# Changing a minibinder for LSm1, one mutant at a time

The target is the U6 snRNA-associated Sm-like protein LSm1 from Cyanidiaceae.

Target sequence: MSDALVDDLDKRVLVYLRDGRFFLGYLRSFDQYGNLTLEDATERVVVNDEAFADIPRGLQVFRGENVVLFGAVDSEQRELEFLRKLRRVTEEEIRRMEQAVAEDHAALRRRERLEWPAFDDGAL

Starting binder sequence: HRKKRSEEDEKEFRKVLRELRRLLKEDGPDDEEVRRLKRKLAKLIAKDSDVDEEELRRFLRILMIQYDNGVSESRLLNFAERMWRQYSRARAAQ

Predicted structure:
């Protein structure tokens, strides 16, 4: 609803998209279709709860149909505590790590039936 | 035909969310307690018996991404409630 959007103007928000990517940036505008404009947007990529990269994307417009959820970041402490547990790497390295994880998961599925993974695996 | 979620299940779901919210506000909450609550929430959602495990896993991953990156707790609760209703409607339509 538009009241939630007005409350978030000029705040740092996390925008989660349908394809699984998420971005952090400052909400500068929205329209009647739910399209969002973020300034100083950063795409954050986290692999295996082990490494992350923040990839600057600048000014970004997200079409409302692609947004699953967004919300204001109000606990920088919690964010920093989370990131401290991870190794900061480059965009190139995080993309290689993403690809390696995808390949390992495919190999596991071919060899064994997928079982319910442990809920307390920190990466999920 | 739509399946109605029982009033007791809905109350228990909200109780678990309030408990998770309380623990998430604590400075340095016990990881064991957080894991226990995550399992309890997953069981409550799956108690409606037709919940797809992949959708449940995706739902929990989205919640944890929001939480880990410091998103406000009211957003997390609102999102969890909205997704719970979406699961209920989707199962009723099948």
């Amino acid at each position: 609803m538009s009241d939630a959007l007005v409350d978030d103007l000029d705040k740092r928000v996390l925008v989660y998209l349908r394809d699984g990517r998420f971005f952090l940036g400052y909400l500068r505008s929205f329209d009647q279709y739910g399209n969002l404009t973020l300034e100083d947007a950063t795409e954050r990529v986290v692999v295996n709860d082990e490494a992350f990269a923040d990839i600057p994307r600048g000014l970004q417009v997200f079409r409302g149909e692609n947004v699953v959820l967004f919300g204001a970041v109000d606990s920088e402490q919690r964010e920093l505590e989370f990131l401290r547990k991870l190794r900061r790497v480059t965009e190139e390295e995080i993309r290689r790590m993403e690809q390696a994880v995808a390949e390992d998961h495919a190999a596991l599925r071919r060899r064994e039936r997928l079982e319910w993974p442990a809920f307390d695996d920190g990466a999920l | 035909h739509r399946k109605k979620r029982s009033e007791e299940d809905e109350k228990e779901f909200r109780k678990v969310l309030r408990e998770l919210r309380r623990l998430l506000k604590e400075d340095g909450p016990d990881d064991e307690e957080v894991r226990r609550l995550k399992r309890k929430l997953a069981k409550l959602i799956a108690k409606d018996s037709d919940v797809d495990e992949e959708e449940l896993r995706r739902f929990l991953r989205i919640l944890m991404i929001q939480y880990d990156n410091g998103v406000s707790e009211s957003r997390l609760l609102n999102f969890a409630e909205r997704m719970w209703r979406q699961y209920s409607r989707a199962r009723a339509a099948q």

Every structure and outcome here is a computer prediction, with no binding measurements behind it.

## I65V

Shortening I65, in the binder's third helix, to valine is predicted to be neutral. Isoleucine packs against Y16 and F22 on the target's strands, and valine keeps both while also touching L14. A slightly smaller branched hydrophobe seems to serve equally well in this setting. The starting design remains the parent sequence, the best so far, on which the next mutant is built.

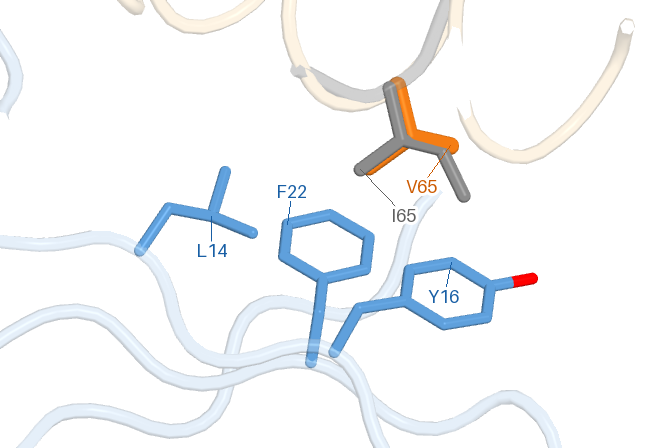
I65V beside target L14, Y16 and F22, with the old side chain in gray, the new one in orange and target residues in blue. These views use one predicted model apiece and draw its polar contacts as dashes; some don't hold up in repeat predictions, and the text doesn't count them.

## D27H and R61D

With D27H in the first helix and R61D in the third, the modelled interface improves. D27 sits close to the target's E81, a pairing of like charges that histidine removes. Position 61 has no steady target contact with either side chain. The binder also shifts, and its N69 gains packing against target F22.

Relief of charge repulsion is a plausible explanation, but the two changes cannot be credited separately. Both enter the parent sequence.

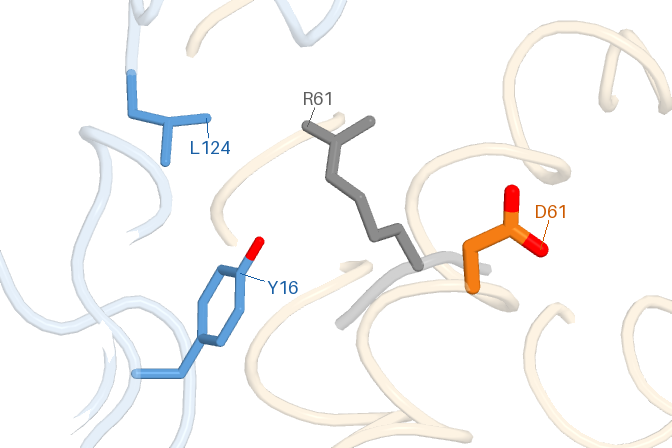
R61D, shown with target Y16 and L124.

## E54W and N69S

This mutant, with two changes in the third helix, ranks far worse, and the model no longer places the binder with confidence. In the parent sequence, E54 makes no steady contact, while N69 packs against target L14 and F22 and hydrogen-bonds to R44. Serine may be too short to do both jobs, though the bulky new tryptophan could also be responsible. Neither change is kept.

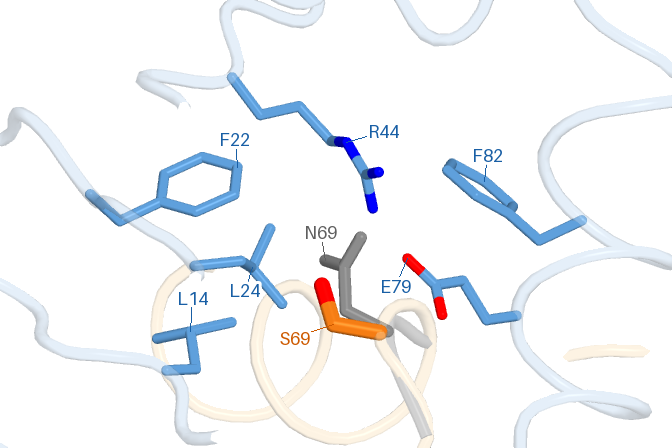
N69S among target L14, F22, L24, R44, E79 and F82.

## R58M

Methionine in place of R58, in the third helix, leaves the ranking about where it was. The arginine has no stable partner on the target. Methionine packs against L114 and W116 in the target's C-terminal stretch, and binder I62 also reaches W116. These hydrophobic pairings look reasonable but bring no predicted gain, so R58 stays.

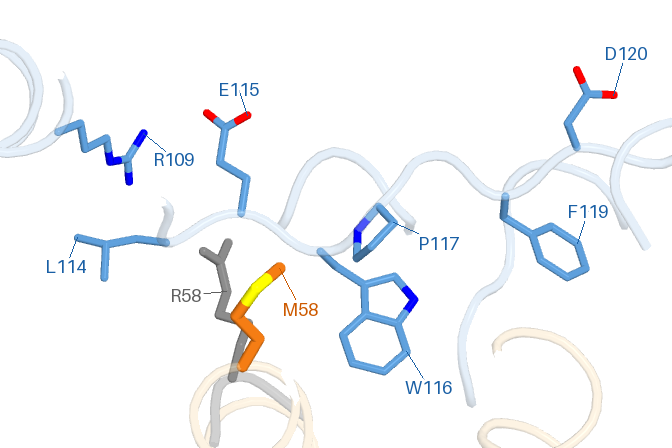
R58M with target R109, L114, E115, W116, P117, F119 and D120.

## A80S

The predicted effect of A80S, in the fourth helix, is neutral. Alanine makes no steady contact, and serine only grazes target L69. The binder moves and its S72 picks up packing against target D74. Position 80 seems peripheral enough to accept either small side chain, and the parent sequence is unchanged.

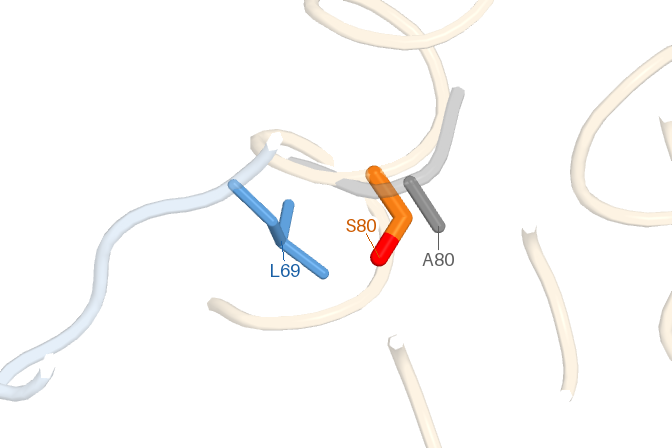
A80S near target L69.

## K25I and G70T

Combining K25I in the first helix with G70T in the loop after the third is expected to hurt badly, and leaves the binder's placement uncertain. K25 only brushes target F82 and K85. G70 is much more involved, forming backbone-to-backbone hydrogen bonds with target D74 and S75 and using its backbone to bond to R78.

Glycine allows close approaches and backbone angles that a branched threonine resists. That makes G70T the likelier cause, although it is not tested alone. Both changes are dropped.

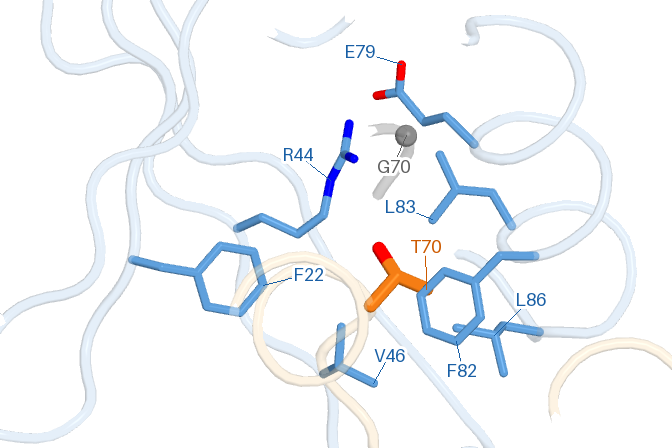
G70T, laid onto the earlier design's pose, with target F22, R44, V46, E79, F82, L83 and L86.

## Q66M

Q66M, in the third helix, is predicted to be beneficial. Glutamine packs against target L69 only, whereas methionine reaches L14, L69 and F70. Trading a polar amide for a flexible, nonpolar side chain of similar length probably suits this hydrophobic face of the target's strands.

Elsewhere, binder F59 gains packing on target L69 and binder R58 on target E112, while binder D30 moves near the similarly charged target D49. M66 joins the parent sequence.

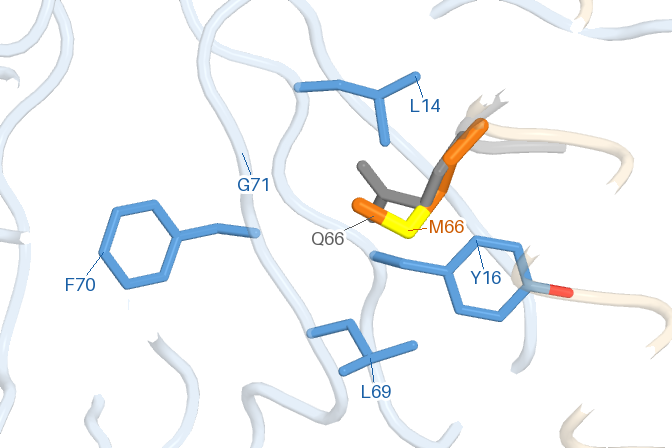
Q66M against target L14, Y16, L69, F70 and G71.

## I65V and N78R

When I65V in the third helix is paired with N78R in the fourth, the modelled interface deteriorates. Valine touches target Y16 and F22 just as isoleucine does, and position 78 has no steady contact before or after. The contacts do not explain the decline, and either change could contribute. The parent sequence keeps I65 and N78.

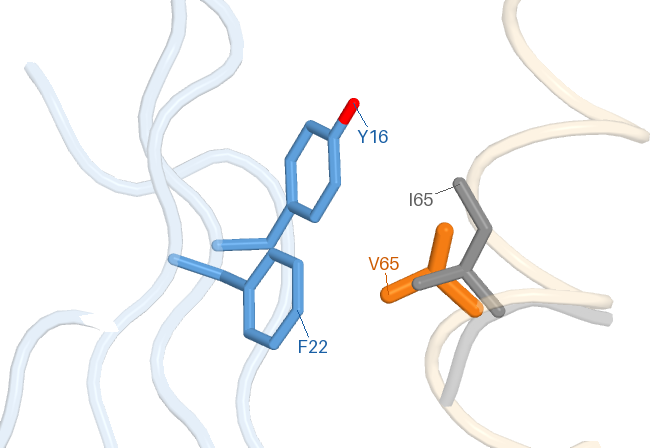
I65V next to target Y16 and F22.

## E55D and R58M

These two changes in the third helix make little predicted difference. E55 lightly touches target E115 and W116, and the shorter aspartate packs on L114 instead. R58 by now packs on target E112 and L114 and forms a salt bridge with E112. Methionine exchanges those contacts for packing on R111 and W116.

Losing a salt bridge at no net cost suggests that contacts with this end of the target are fairly interchangeable. Neither change is carried forward.

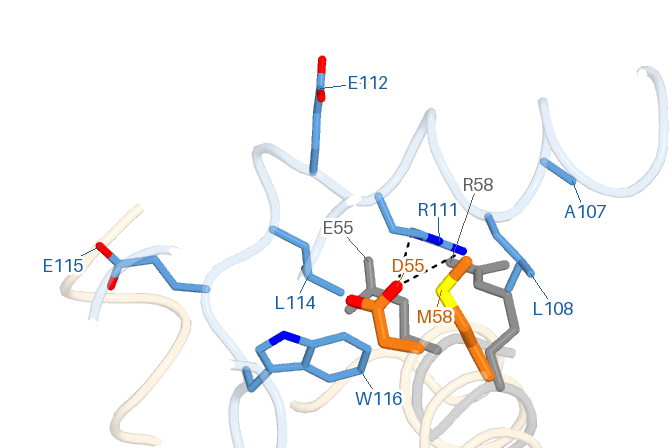
R58M and E55D with target A107, L108, R111, E112, L114, E115 and W116.

## Y67E and N78V

Y67E in the third helix, together with N78V in the fourth, has a strongly negative predicted effect. Y67 packs against target R78 and hydrogen-bonds to it through its backbone. Glutamate hardly touches that arginine, despite the opposite charge, and the backbones of binder G70 and V71 lose their bonds to it too.

Binder position 78 still makes no steady contact. Binder M83 gains packing on target W116, and the repulsion between binder D30 and target D49 disappears, but neither compensates. The aromatic ring may hold the target's arginine where the binder's backbone can reach it, though N78V could share the blame. The mutant is set aside.

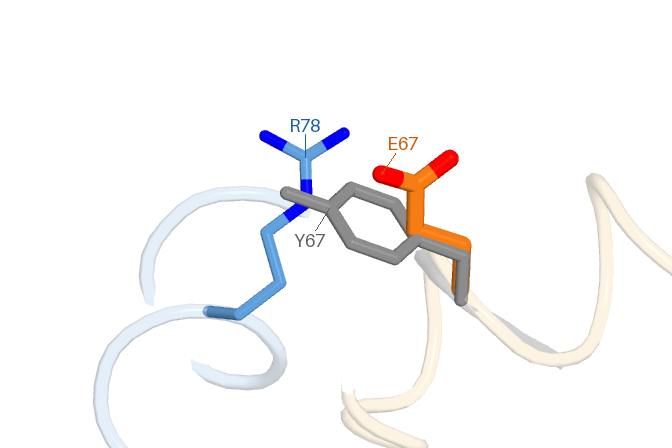
Y67E beside target R78.

## Y67R and Y87M

A mutant carrying Y67R in the third helix and Y87M in a loop after the fourth ranks much worse. Arginine preserves the backbone hydrogen bond to target R78 but no longer packs against it. It instead bonds to the backbone of target G122 and packs on A123. Methionine gives up Y87's contact with target P117.

As the binder shifts, its R58 and F59 lose packing on target E112 and W116, respectively, and its D30 moves away from target D49. A positive side chain is plausibly a poor neighbor for R78, but the two changes are not separated. Neither is retained.

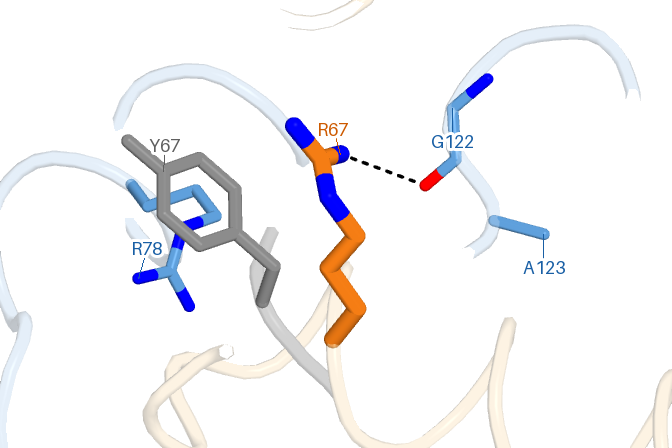
Y67R with target R78, G122 and A123.

## Y67F and Y87E

Changing the same two positions to phenylalanine and glutamate is expected to help. F67 keeps both the packing and the backbone hydrogen bond with target R78, so tyrosine's hydroxyl appears dispensable. E87 has no steady contact, leaving target P117 behind. The binder settles differently: V71 gains packing on target V73, while R58, F79 and Q86 lose theirs on target E112, L69 and F119, respectively.

Of the replacements tried at 67, only the aromatic one preserves packing on R78, which suggests that the ring matters. The gain itself could come from either change, and both enter the parent sequence.

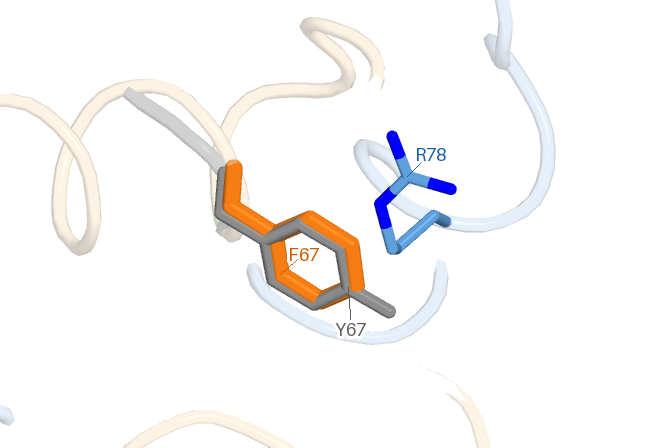
Y67F against target R78.

## L41M and E55D

L41M in the second helix plus E55D in the third is predicted to be deleterious. Position 41 has no steady target contact with either residue. E55 now has none either, while aspartate packs on target L114.

The binder shifts, and its R75 trades a hydrogen bond to the backbone of target F70 for a salt bridge with target D8. Binder F79 also regains target L69. The lost hydrogen bond may matter, or methionine may disturb the binder's own packing. Both changes are discarded.

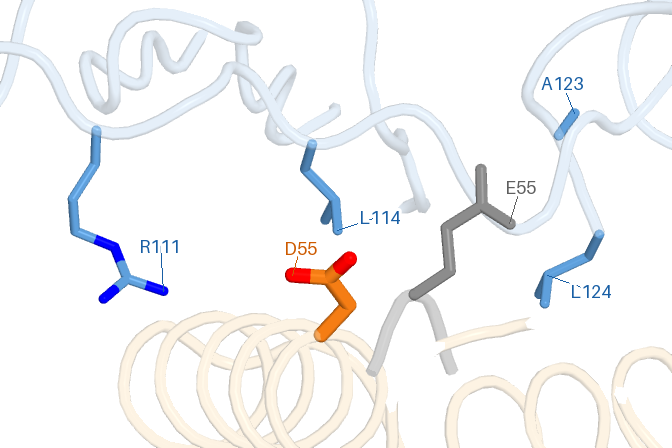
E55D with target R111, L114, A123 and L124.

## I65V

Made alone in the current parent sequence, I65V ranks worse. Both side chains pack against target F22 from the third helix, although the binder's position shifts, so the contacts offer no clear cause. The same change was neutral in the starting design, which shows that a substitution's predicted effect can depend on the surrounding sequence. I65 stays.

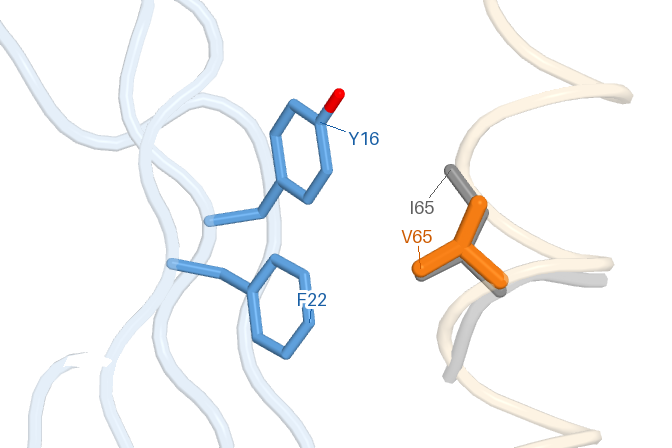
I65V beside target Y16 and F22.

## R58E and A92S

The modelled interface deteriorates sharply with R58E in the third helix and A92S in the fifth. Neither position has a steady target contact, before or after. The binder moves, and its R75 again leaves the backbone of target F70 for a salt bridge with D8.

Methionine was tolerated at 58, so arginine does not appear essential. A negative charge might be unwelcome near the target's acidic C-terminal stretch, but no direct contact shows this, and A92S may contribute. The parent sequence stands.

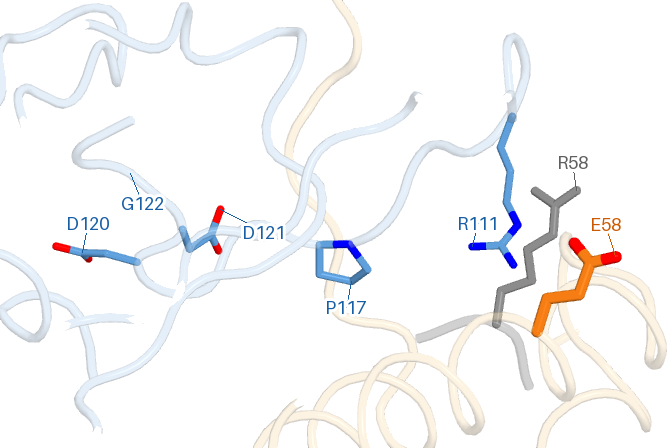
R58E with target R111, P117, D120, D121 and G122.

## E55F

Phenylalanine at position 55, in the third helix, is expected to hurt. Like the glutamate, it finds no steady partner. The binder shifts so that R58 packs on target W116, S72 packs on and hydrogen-bonds to target D74, and D30 moves away from target D49.

Meanwhile, binder F59 loses target V68 and binder I62 loses target L69. That hydrophobic packing on the strands may be worth more than what replaces it. E55 is retained.

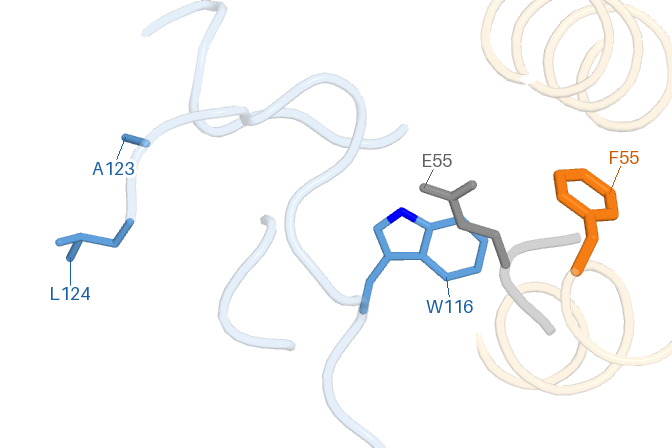
E55F with target W116, A123 and L124.

## D30A and N69Q

D30A, in the loop after the first helix, and N69Q, in the third helix, together have a large negative predicted effect. Alanine removes the repulsion with target D49. Glutamine keeps asparagine's packing on target L14, F22 and F82 and its hydrogen bond to R44. The binder shifts, with R75 gaining a salt bridge to target D8 and F79 packing on target L69.

These contacts do not account for the drop. The longer glutamine might push the binder out of place, or D30 might help shape its own loop. Neither change is kept.

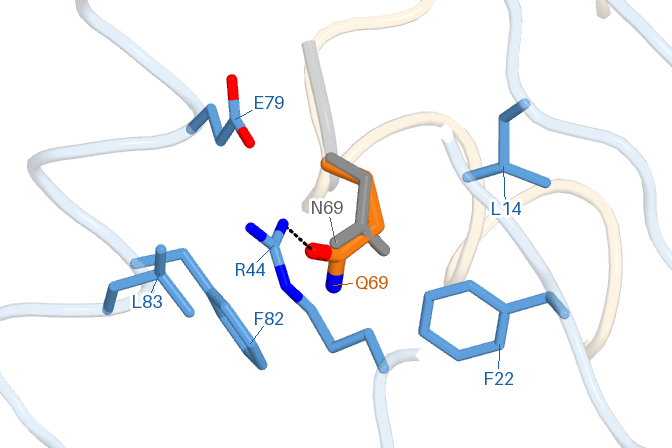
N69Q among target L14, F22, R44, E79, F82 and L83.

## The final design

The best design carries D27H, R61D, Q66M, Y67F and Y87E. It ranks far better than the starting binder, and its interface is predicted with confidence.

Final sequence: HRKKRSEEDEKEFRKVLRELRRLLKEHGPDDEEVRRLKRKLAKLIAKDSDVDEEELRRFLDILMIMFDNGVSESRLLNFAERMWRQESRARAAQ

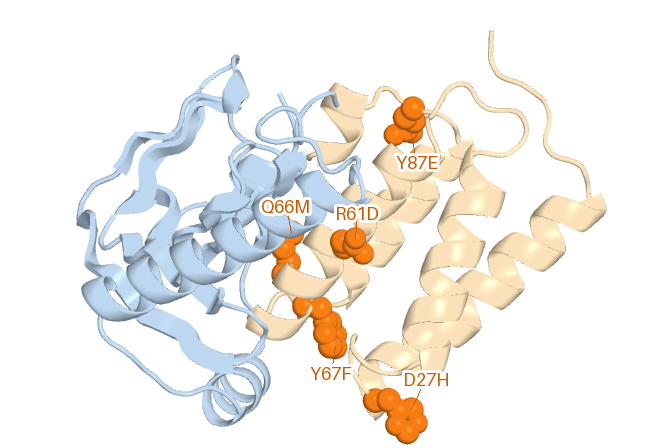
The final complex, with the target in pale blue, the binder in pale orange and side chains that differ from the start as orange spheres.

## What the predictions favor against LSm1

The predictions favor a hydrophobic third helix lying across the target's strands. Binder F59, I62, L63, I65 and M66 cover target L14, Y16, F22, V68, L69 and F70. Methionine over glutamine at 66 is the only gain traced to a single change, and isoleucine is safer than valine at 65.

Around the end of that helix, the models prefer an aromatic ring at 67 against target R78, asparagine at 69 to pack on target L14, F22 and F82 while bonding to R44, and glycine at 70. Binder V71 adds nonpolar packing, the backbone of residues 70 to 72 bonds to target D74, S75 and R78, and binder R75 bonds to the backbone of target F70.

The changes to avoid are a charge at 67, a shorter or longer side chain at 69, threonine at 70 and glutamate at 58, though each was tried only alongside another change. Phenylalanine at 55 ranks worse on its own. Removing the acid near target E81 may help, but new contacts with the target's C-terminal stretch bring no evident predicted benefit.